Interviewer: An arginine stands out from a loop at this site on the Vibrio conjugative transfer protein TrbG. How does our nanobody meet it? Here are the sequences, each numbered sequentially, with no antibody numbering scheme.

Target: MNSLYERQETEKEAKQISDGLSIDDLNFEYEVEGNTHFTPVRVYNNSKKTILEMPRSVETNKLPSLLVINAGQRELINYRFRNGKFIVDGLPDHIALLLGTEDHQQTVLIKRKEGE

Starting nanobody: QVQLVESGGGLVQAGGSLRLSCAASGSIVSGFLSGWYRQAPGKQRELVAAIFNDGITYYADSVKGRFTISRDNAKNTVYLQMNSLKPGDTAVYYCNLLRVIDNPASEYWGQGTQVTVSS

Structure prediction before any mutation:
């Protein structure tokens, strides 16, 4: 469940990123595995870019490393972190977020659902 | 430096099973994202399965429900159990270790082991 504050920020950022598209054109069909302090609050795409809305805890901690898996390929894909969001160019099938030390690394695995 | 030795490949009839092993030397597998890739003739190498440091797993859709990746940290070994094999699983299978906390990331590959599934 999202707070009113988080929902308002989400709508503002989605509008900025998806300029020329309505919010109804966003696809939220993702499975997220991993319960960590950096698990995304929300994951969606606008048919061109994938957006990972990150929890506020990442503002005071190190950002996770981002690994893209697409069609069975580990890809170098442009991404950036802005205004609490990872913005990934493209619609990869899976995204992995990794954070931690050599002996204690946590993972969040994000999968785009089949069906669209 | 890490050296990877794959074993367990071979010829098997469709519907059969094989277990691949990847023994690592000179490093601890538990510090890496461990994966199995495969490459059939004329095709791109594809990630088949991966196991993350905390035990979360990834599987390609073509092998879900048939393949299982696992890890034995005490033996520094990663396994791929392959059940219900199909001719389309025929490929050279490669073990891969990746440590993303390095900058640049450290990555190691085995030399590959052939799996051939006859109909």
């Amino acid at each position: 469940m999202n707070s009113l504050y988080e929902r308002q920020e989400t709508e503002k950022e989605a509008k900025q990123i998806s300029d020329g598209l309505s919010i109804d054109d966003l696809n939220f069909e993702y499975e997220v595995e991993g319960n960590t302090h950096f698990t995304p609050v929300r994951v969606y795409n606008n048919s061109k870019k994938t957006i990972l809305e990150m929890p506020r805890s990442v503002e005071t901690n190190k950002l996770p490393s981002l690994l893209v898996i697409n069609a069975g390929q580990r890809e170098l894909i442009n991404y950036r972190f802005r205004n609490g969001k990872f913005i990934v160019d493209g619609l990869p099938d899976h995204i992995a977020l990794l954070l931690g030390t050599e002996d204690h690394q946590q993972t969040v695995l994000i999968k785009r659902k089949e069906g669209e | 430096q890490v050296q990877l030795v794959e074993s367990g490949g071979g010829l098997v009839q469709a519907g059969g099973s094989l277990r691949l092993s990847c023994a690592a030397s000179g490093s601890i597998v538990s510090g890496f994202l461990s994966g199995w890739y495969r490459q059939a003739p004329g095709k791109q190498r594809e990630l088949v399965a991966a196991i993350f440091n905390d035990g979360i797993t990834y599987y390609a859709d073509s092998v879900k429900g048939r393949f299982t990746i696992s890890r034995d940290n005490a033996k520094n070994t990663v396994y791929l159990q392959m059940n219900s094999l199909k001719p389309g699983d025929t490929a050279v299978y490669y073990c891969n270790l990746l440590r993303v906390i390095d900058n640049p990331a450290s990555e190691y590959w085995g030399q590959g082991t052939q799996v051939t599934v006859s109909s």

Designer: That arginine, the target's R74, forms a hydrogen bond with binder Y37 and a salt bridge with binder E107. Nearby, the target's strands present a hydrophobic patch of L67, I69, A96, L98 and L109, which the binder's CDR2 and CDR3 loops help cover. All structures and binding outcomes here are computational estimates, not measurements.

Interviewer: Does F52L/N96K in the binder weaken or strengthen binding?

Designer: It greatly weakens predicted binding, and no reliable pose emerges. F52 in CDR2 normally covers target A96, L98, T107 and L109, while N96 in CDR3 only grazes target R74. Leucine may cover too little, and lysine may be repelled by the arginine, but their effects can't be separated. The starting sequence remains our working design, the best so far.

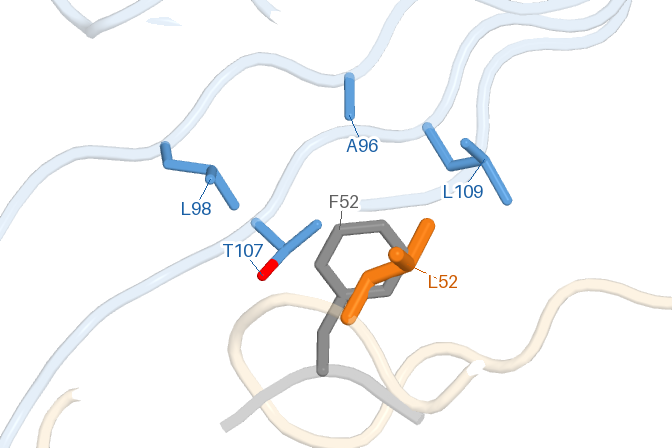
F52L laid onto the earlier pose beside target A96, L98, T107 and L109, with the old side chain gray, the new one orange and target residues blue. The close-ups each come from a single predicted structure, whose polar contacts are dashed; the text follows the consensus of the predictions, so the two can differ.

Interviewer: Would Y58K/R99K likely compromise the binder's hold?

Designer: Yes, severely, by prediction, and the binder can't be placed with confidence. Y58 in CDR2 lies against target I69 and H94, and R99 in CDR3 forms a salt bridge with target E102. Lysine keeps the charge at 99 but replaces a ring with a flexible, charged chain at 58, plausibly the greater cost. We keep neither.

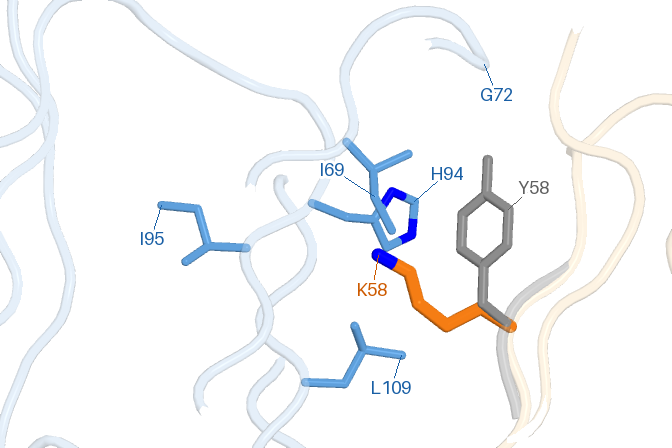
Y58K laid onto the earlier pose, near target I69, H94 and L109.

Interviewer: Describe how the N53G variant binds compared with the working design.

Designer: It is predicted to bind more tightly. N53 in CDR2 rests against target Q105. Glycine makes no lasting contact there, but the backbone of binder G31 in CDR1 gains a hydrogen bond to Q105. Removing the side chain may let the loops settle more comfortably around that glutamine. N53G enters the working design.

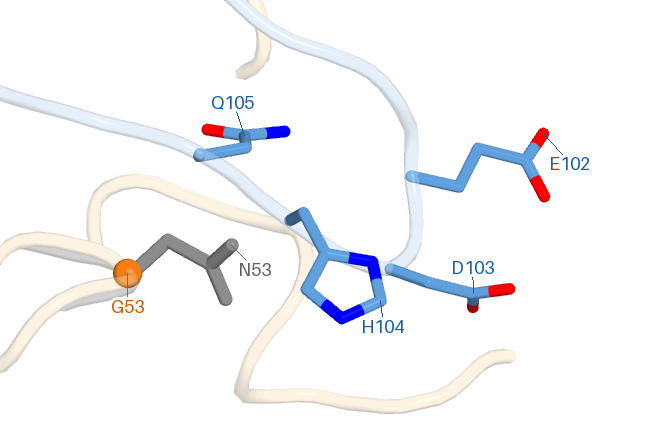
N53G near target E102, D103, H104 and Q105.

Interviewer: Is the Y58F/V100L variant predicted to bind more strongly?

Designer: No, it appears to bind more weakly. Phenylalanine still meets target I69 and H94, and leucine at 100 in CDR3 still meets target L98, as valine does. Binder D61 even gains a salt bridge with target K111. The contacts don't explain the decline, and both substitutions are dropped.

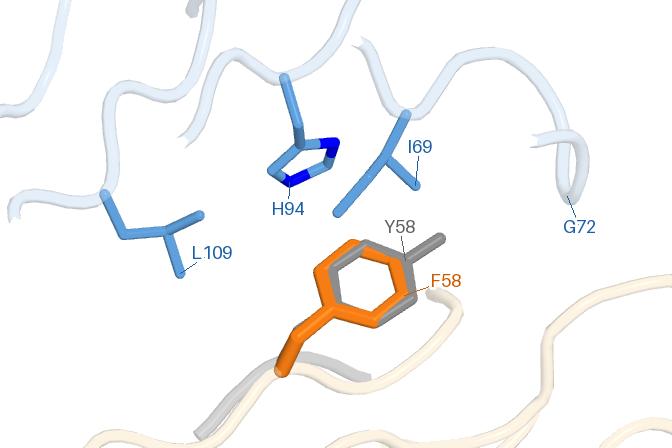
Y58F beside target I69, H94 and L109.

Interviewer: Does T57H/L98Y weaken or strengthen binding?

Designer: It weakens it sharply in the model. Position 57 in CDR2 is marginal with either residue. The binder's L98, in CDR3, touches target L67 and R74, whereas tyrosine keeps only L67. The pose shifts, and despite some new contacts, backbone hydrogen bonds from binder G31 and R45 to target Q105 and Q73 disappear. The ring may be too bulky here. The working design stands.

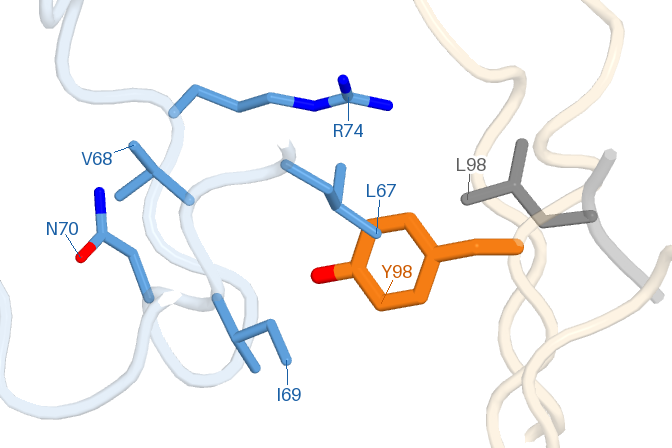
L98Y near target L67, I69 and R74.

Interviewer: Would I101D likely compromise the hold?

Designer: Yes, the predicted loss is large, with no dependable pose. I101 in CDR3 sits against target T101, next to the acidic E102. Aspartate removes nonpolar surface and probably brings like charges together. Isoleucine stays.

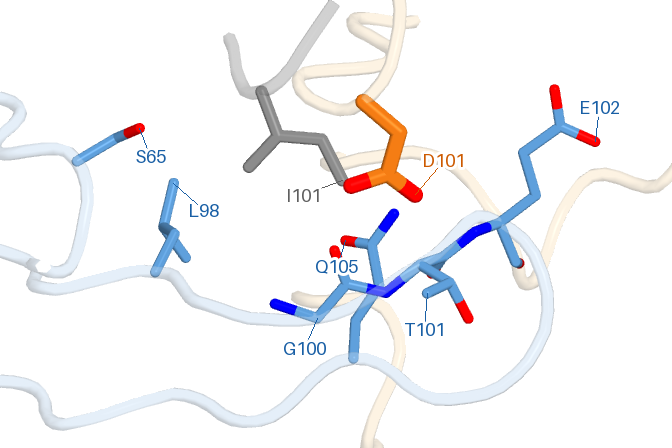
I101D laid onto the earlier pose, near target L98, T101 and E102.

Interviewer: How does Y58Q/V100T bind compared with the working design?

Designer: Far more weakly, the prediction says, and its placement is uncertain. Y58 normally meets target I69 and H94, and V100 meets target L98. Glutamine removes the ring, and threonine swaps a methyl for a hydroxyl beside a leucine. Either could spoil the hydrophobic contact, and we keep neither.

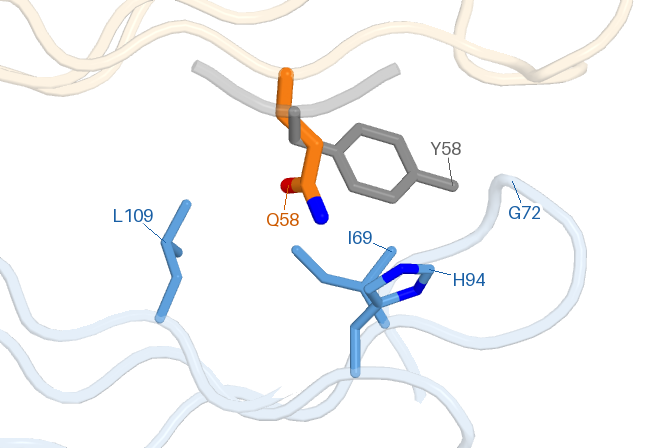
Y58Q near target I69, H94 and L109.

Interviewer: Is I56S predicted to bind more strongly?

Designer: No, it appears much weaker. I56 in CDR2 spans target E33, T107 and L109, but serine reaches only T107. The backbone hydrogen bond to target Q105 also passes from binder G31 to G53. A small polar residue probably leaves this edge of the patch uncovered, so I56 remains.

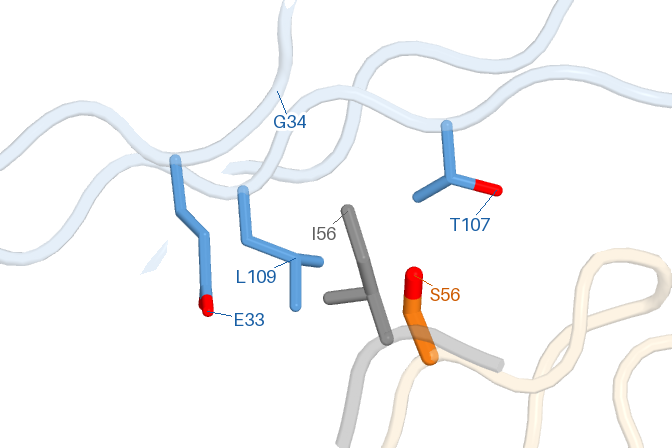
I56S beside target E33, T107 and L109.

Interviewer: Does D54G weaken or strengthen binding?

Designer: It weakens predicted binding. D54 in CDR2 rests on target Q106 and T107 and hydrogen-bonds to both the side chain and backbone of T107. Glycine merely brushes target Q105. Binder G53 gains a backbone hydrogen bond to T107, while G31 loses its bond to Q105. That apparently can't replace the aspartate's grip, so we retain D54.

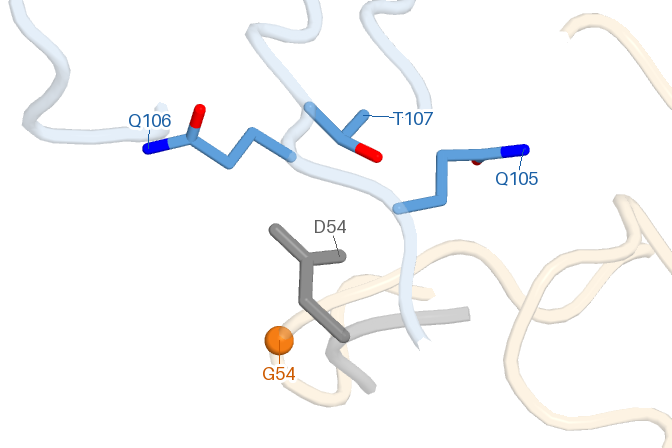
D54G beside target Q105, Q106 and T107.

Interviewer: Would T57M/R99H likely compromise the hold?

Designer: Yes, it would probably loosen. Methionine, like threonine, only skims target E33 and L109. Histidine still touches target E102 but, being shorter and mostly neutral, lacks the arginine's salt bridge. The bond from binder G31 to target Q105 goes too, and these losses may outweigh a new salt bridge between binder D61 and target K111. Neither substitution is kept.

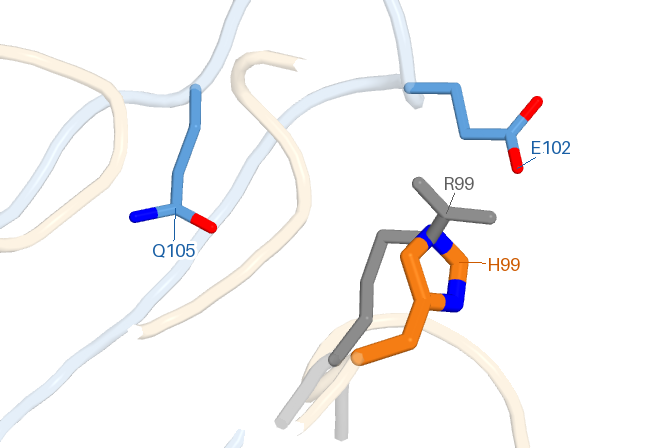
R99H near target E102 and Q105.

Interviewer: Describe the binding of G31Y/L98V against the working design.

Designer: It is modelled as weaker. Tyrosine at 31 gives up the backbone hydrogen bond to target Q105, though binder V29 supplies one and its neighbors add contacts. Valine at 98 loses target L67 and hardly reaches R74, suggesting it is too short. Either substitution could be responsible, and both are set aside.

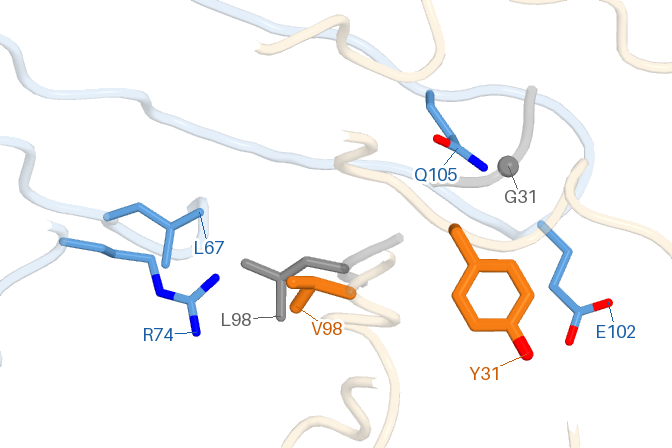
G31Y/L98V with target L67, R74, E102 and Q105.

Interviewer: Is G31S/D54E predicted to bind more strongly?

Designer: No, it appears far weaker. Serine trades the bond to target Q105 for one to the backbone of target E102, and binder R99 loses its salt bridge. Glutamate keeps the charge at 54, yet lies against target H104 without the hydrogen bonds to T107. This suggests that length matters there as well as charge. The working design is unchanged.

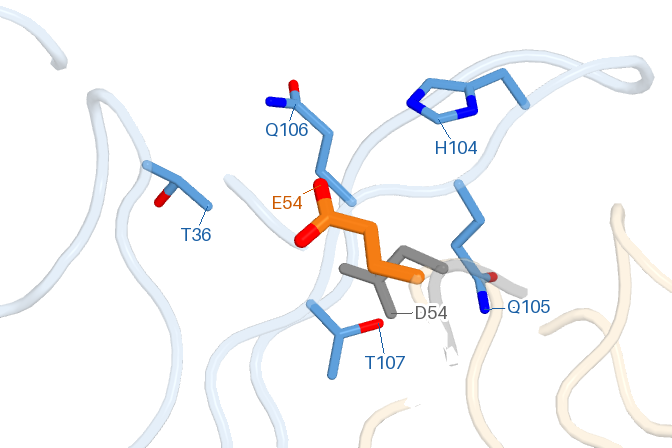
D54E near target H104, Q105, Q106 and T107.

Interviewer: Does L98P weaken or strengthen binding?

Designer: It weakens computed binding greatly, leaving no trustworthy pose. The binder's leucine reaches target L67 and R74. Proline has less reach, lacks a backbone hydrogen-bond donor and may distort the base of CDR3. Leucine stays.

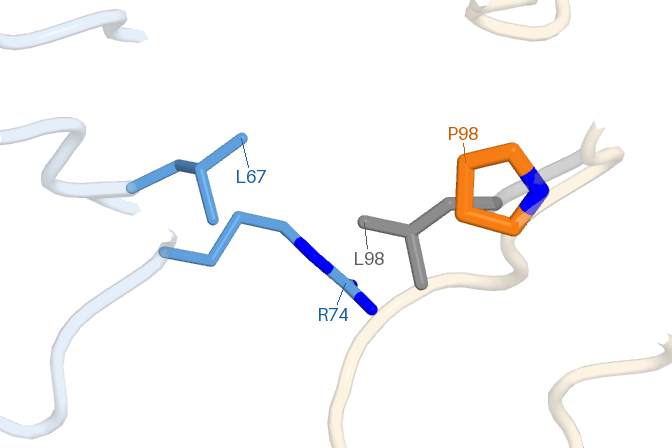
L98P laid onto the earlier pose, beside target L67 and R74.

Interviewer: Would D54Y/E107W likely compromise the hold?

Designer: Yes, heavily, and the prediction settles on no clear pose. Binder D54 normally hydrogen-bonds to target T107, and binder E107 in CDR3 pairs with target R74. Bulky aromatics remove both carboxylates, probably undoing polar anchors on two sides of the site. We keep both acids.

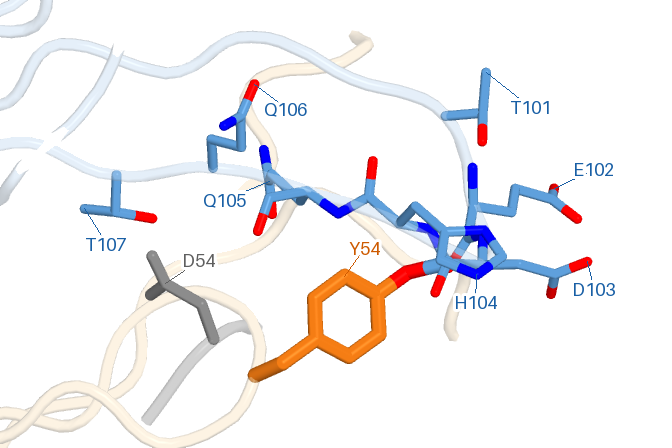
D54Y near target H104, Q105, Q106 and T107.

Interviewer: How does T57I/P104R bind compared with the working design?

Designer: More tightly, according to the prediction. Isoleucine only grazes target L109, and position 104 in CDR3 makes no persistent contact before or after. The gains lie elsewhere: binder D102 forms a salt bridge with target K62, and binder V100 touches target L76 and makes a backbone hydrogen bond to Q105, which G31 releases. Replacing proline may let CDR3 rearrange, though neither substitution is isolated. Both join the working design.

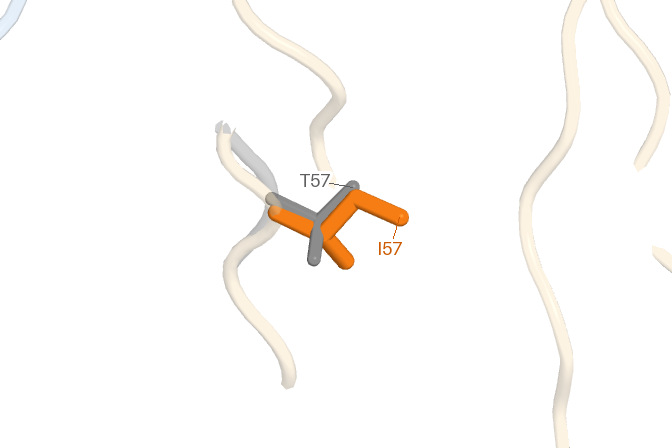
T57I, with no target residue close enough to be drawn.

Interviewer: Is F52L/N103L predicted to bind more strongly?

Designer: No, it appears much weaker. Leucine at 52 keeps target T107 and L109 but loses A96 and L98. In CDR3, leucine at 103 touches target S65 without the backbone hydrogen bond N103 makes. Binder D54 also loses a hydrogen bond to T107. The shrunken hydrophobic contact is a plausible cause, though not the only one. Both are dropped.

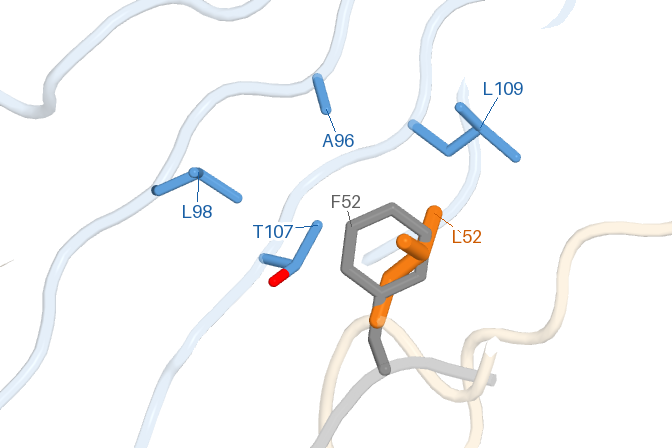
F52L beside target A96, L98, T107 and L109.

Interviewer: Does G31S/F52Y weaken or strengthen binding?

Designer: Predicted binding weakens a great deal. Position 31 goes from brushing target E102 to no stable contact. Tyrosine keeps target A96, L98 and T107 but loses L109, while binder L33, Y37 and L47 gain contact with R74. The hydroxyl may suit the nonpolar patch poorly, but G31S appears in both this and an earlier weak variant, so the blame is uncertain. We keep neither.

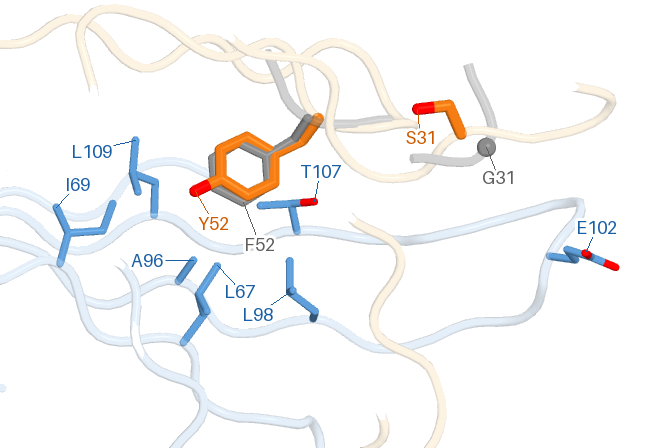
F52Y/G31S with target A96, L98, E102, T107 and L109.

Interviewer: Would I28T/A105E likely compromise the hold?

Designer: Unlikely; the predicted hold tightens. Position 28 in CDR1 has no lasting target contact either way. In CDR3, A105 just grazes target L76, whereas glutamate forms a salt bridge with R74, alongside binder E107. Binder Y37 loses its hydrogen bond to that arginine, and V100 takes over contact with target L67 from binder L98. The added charge pair is the likeliest explanation, though I28T may contribute. Both carry forward.

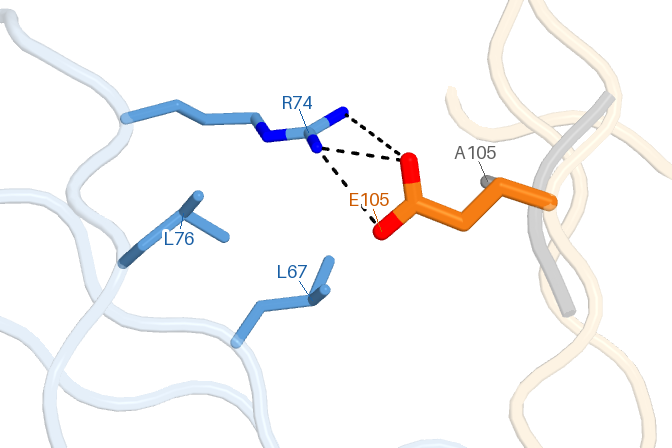
A105E beside target L67, R74 and L76.

Interviewer: Which design comes out best overall?

Designer: The one carrying I28T/N53G/T57I/P104R/A105E. It is predicted to bind far better than the starting nanobody, with a confidently modelled interface.

Its sequence: QVQLVESGGGLVQAGGSLRLSCAASGSTVSGFLSGWYRQAPGKQRELVAAIFGDGIIYYADSVKGRFTISRDNAKNTVYLQMNSLKPGDTAVYYCNLLRVIDNRESEYWGQGTQVTVSS

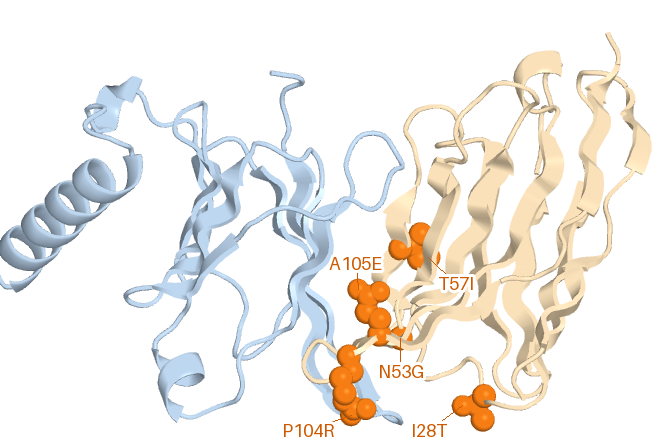
The final complex, with the target pale blue, the binder pale orange and side chains that differ from the start as orange spheres.

Interviewer: So what does this target want from a binder?

Designer: The predictions favor close-fitting cover for its hydrophobic strands. That means binder F52 over target A96, L98 and L109, I56 beside L109, Y58 against I69 and H94, and V100 against L67 and L98. Leucine suits binder position 98, next to target R74, and isoleucine suits 101, against target T101.

Around that core they favor well-placed polar partners: a short aspartate at 54 for target T107, glutamates at 105 and 107 for R74, and D102 for K62. Binder N103 hydrogen-bonds to target S65, and the framework backbone at R45 and L47 holds target Q73 and G72. Glycine is preferred to asparagine at 53.

They disfavor a small polar residue at 56, an acid at 101 and proline at 98. Variants that alter F52, D54, Y58 or V100 all fare worse, even with similar side chains, although most of those carry a second substitution that may share the cost.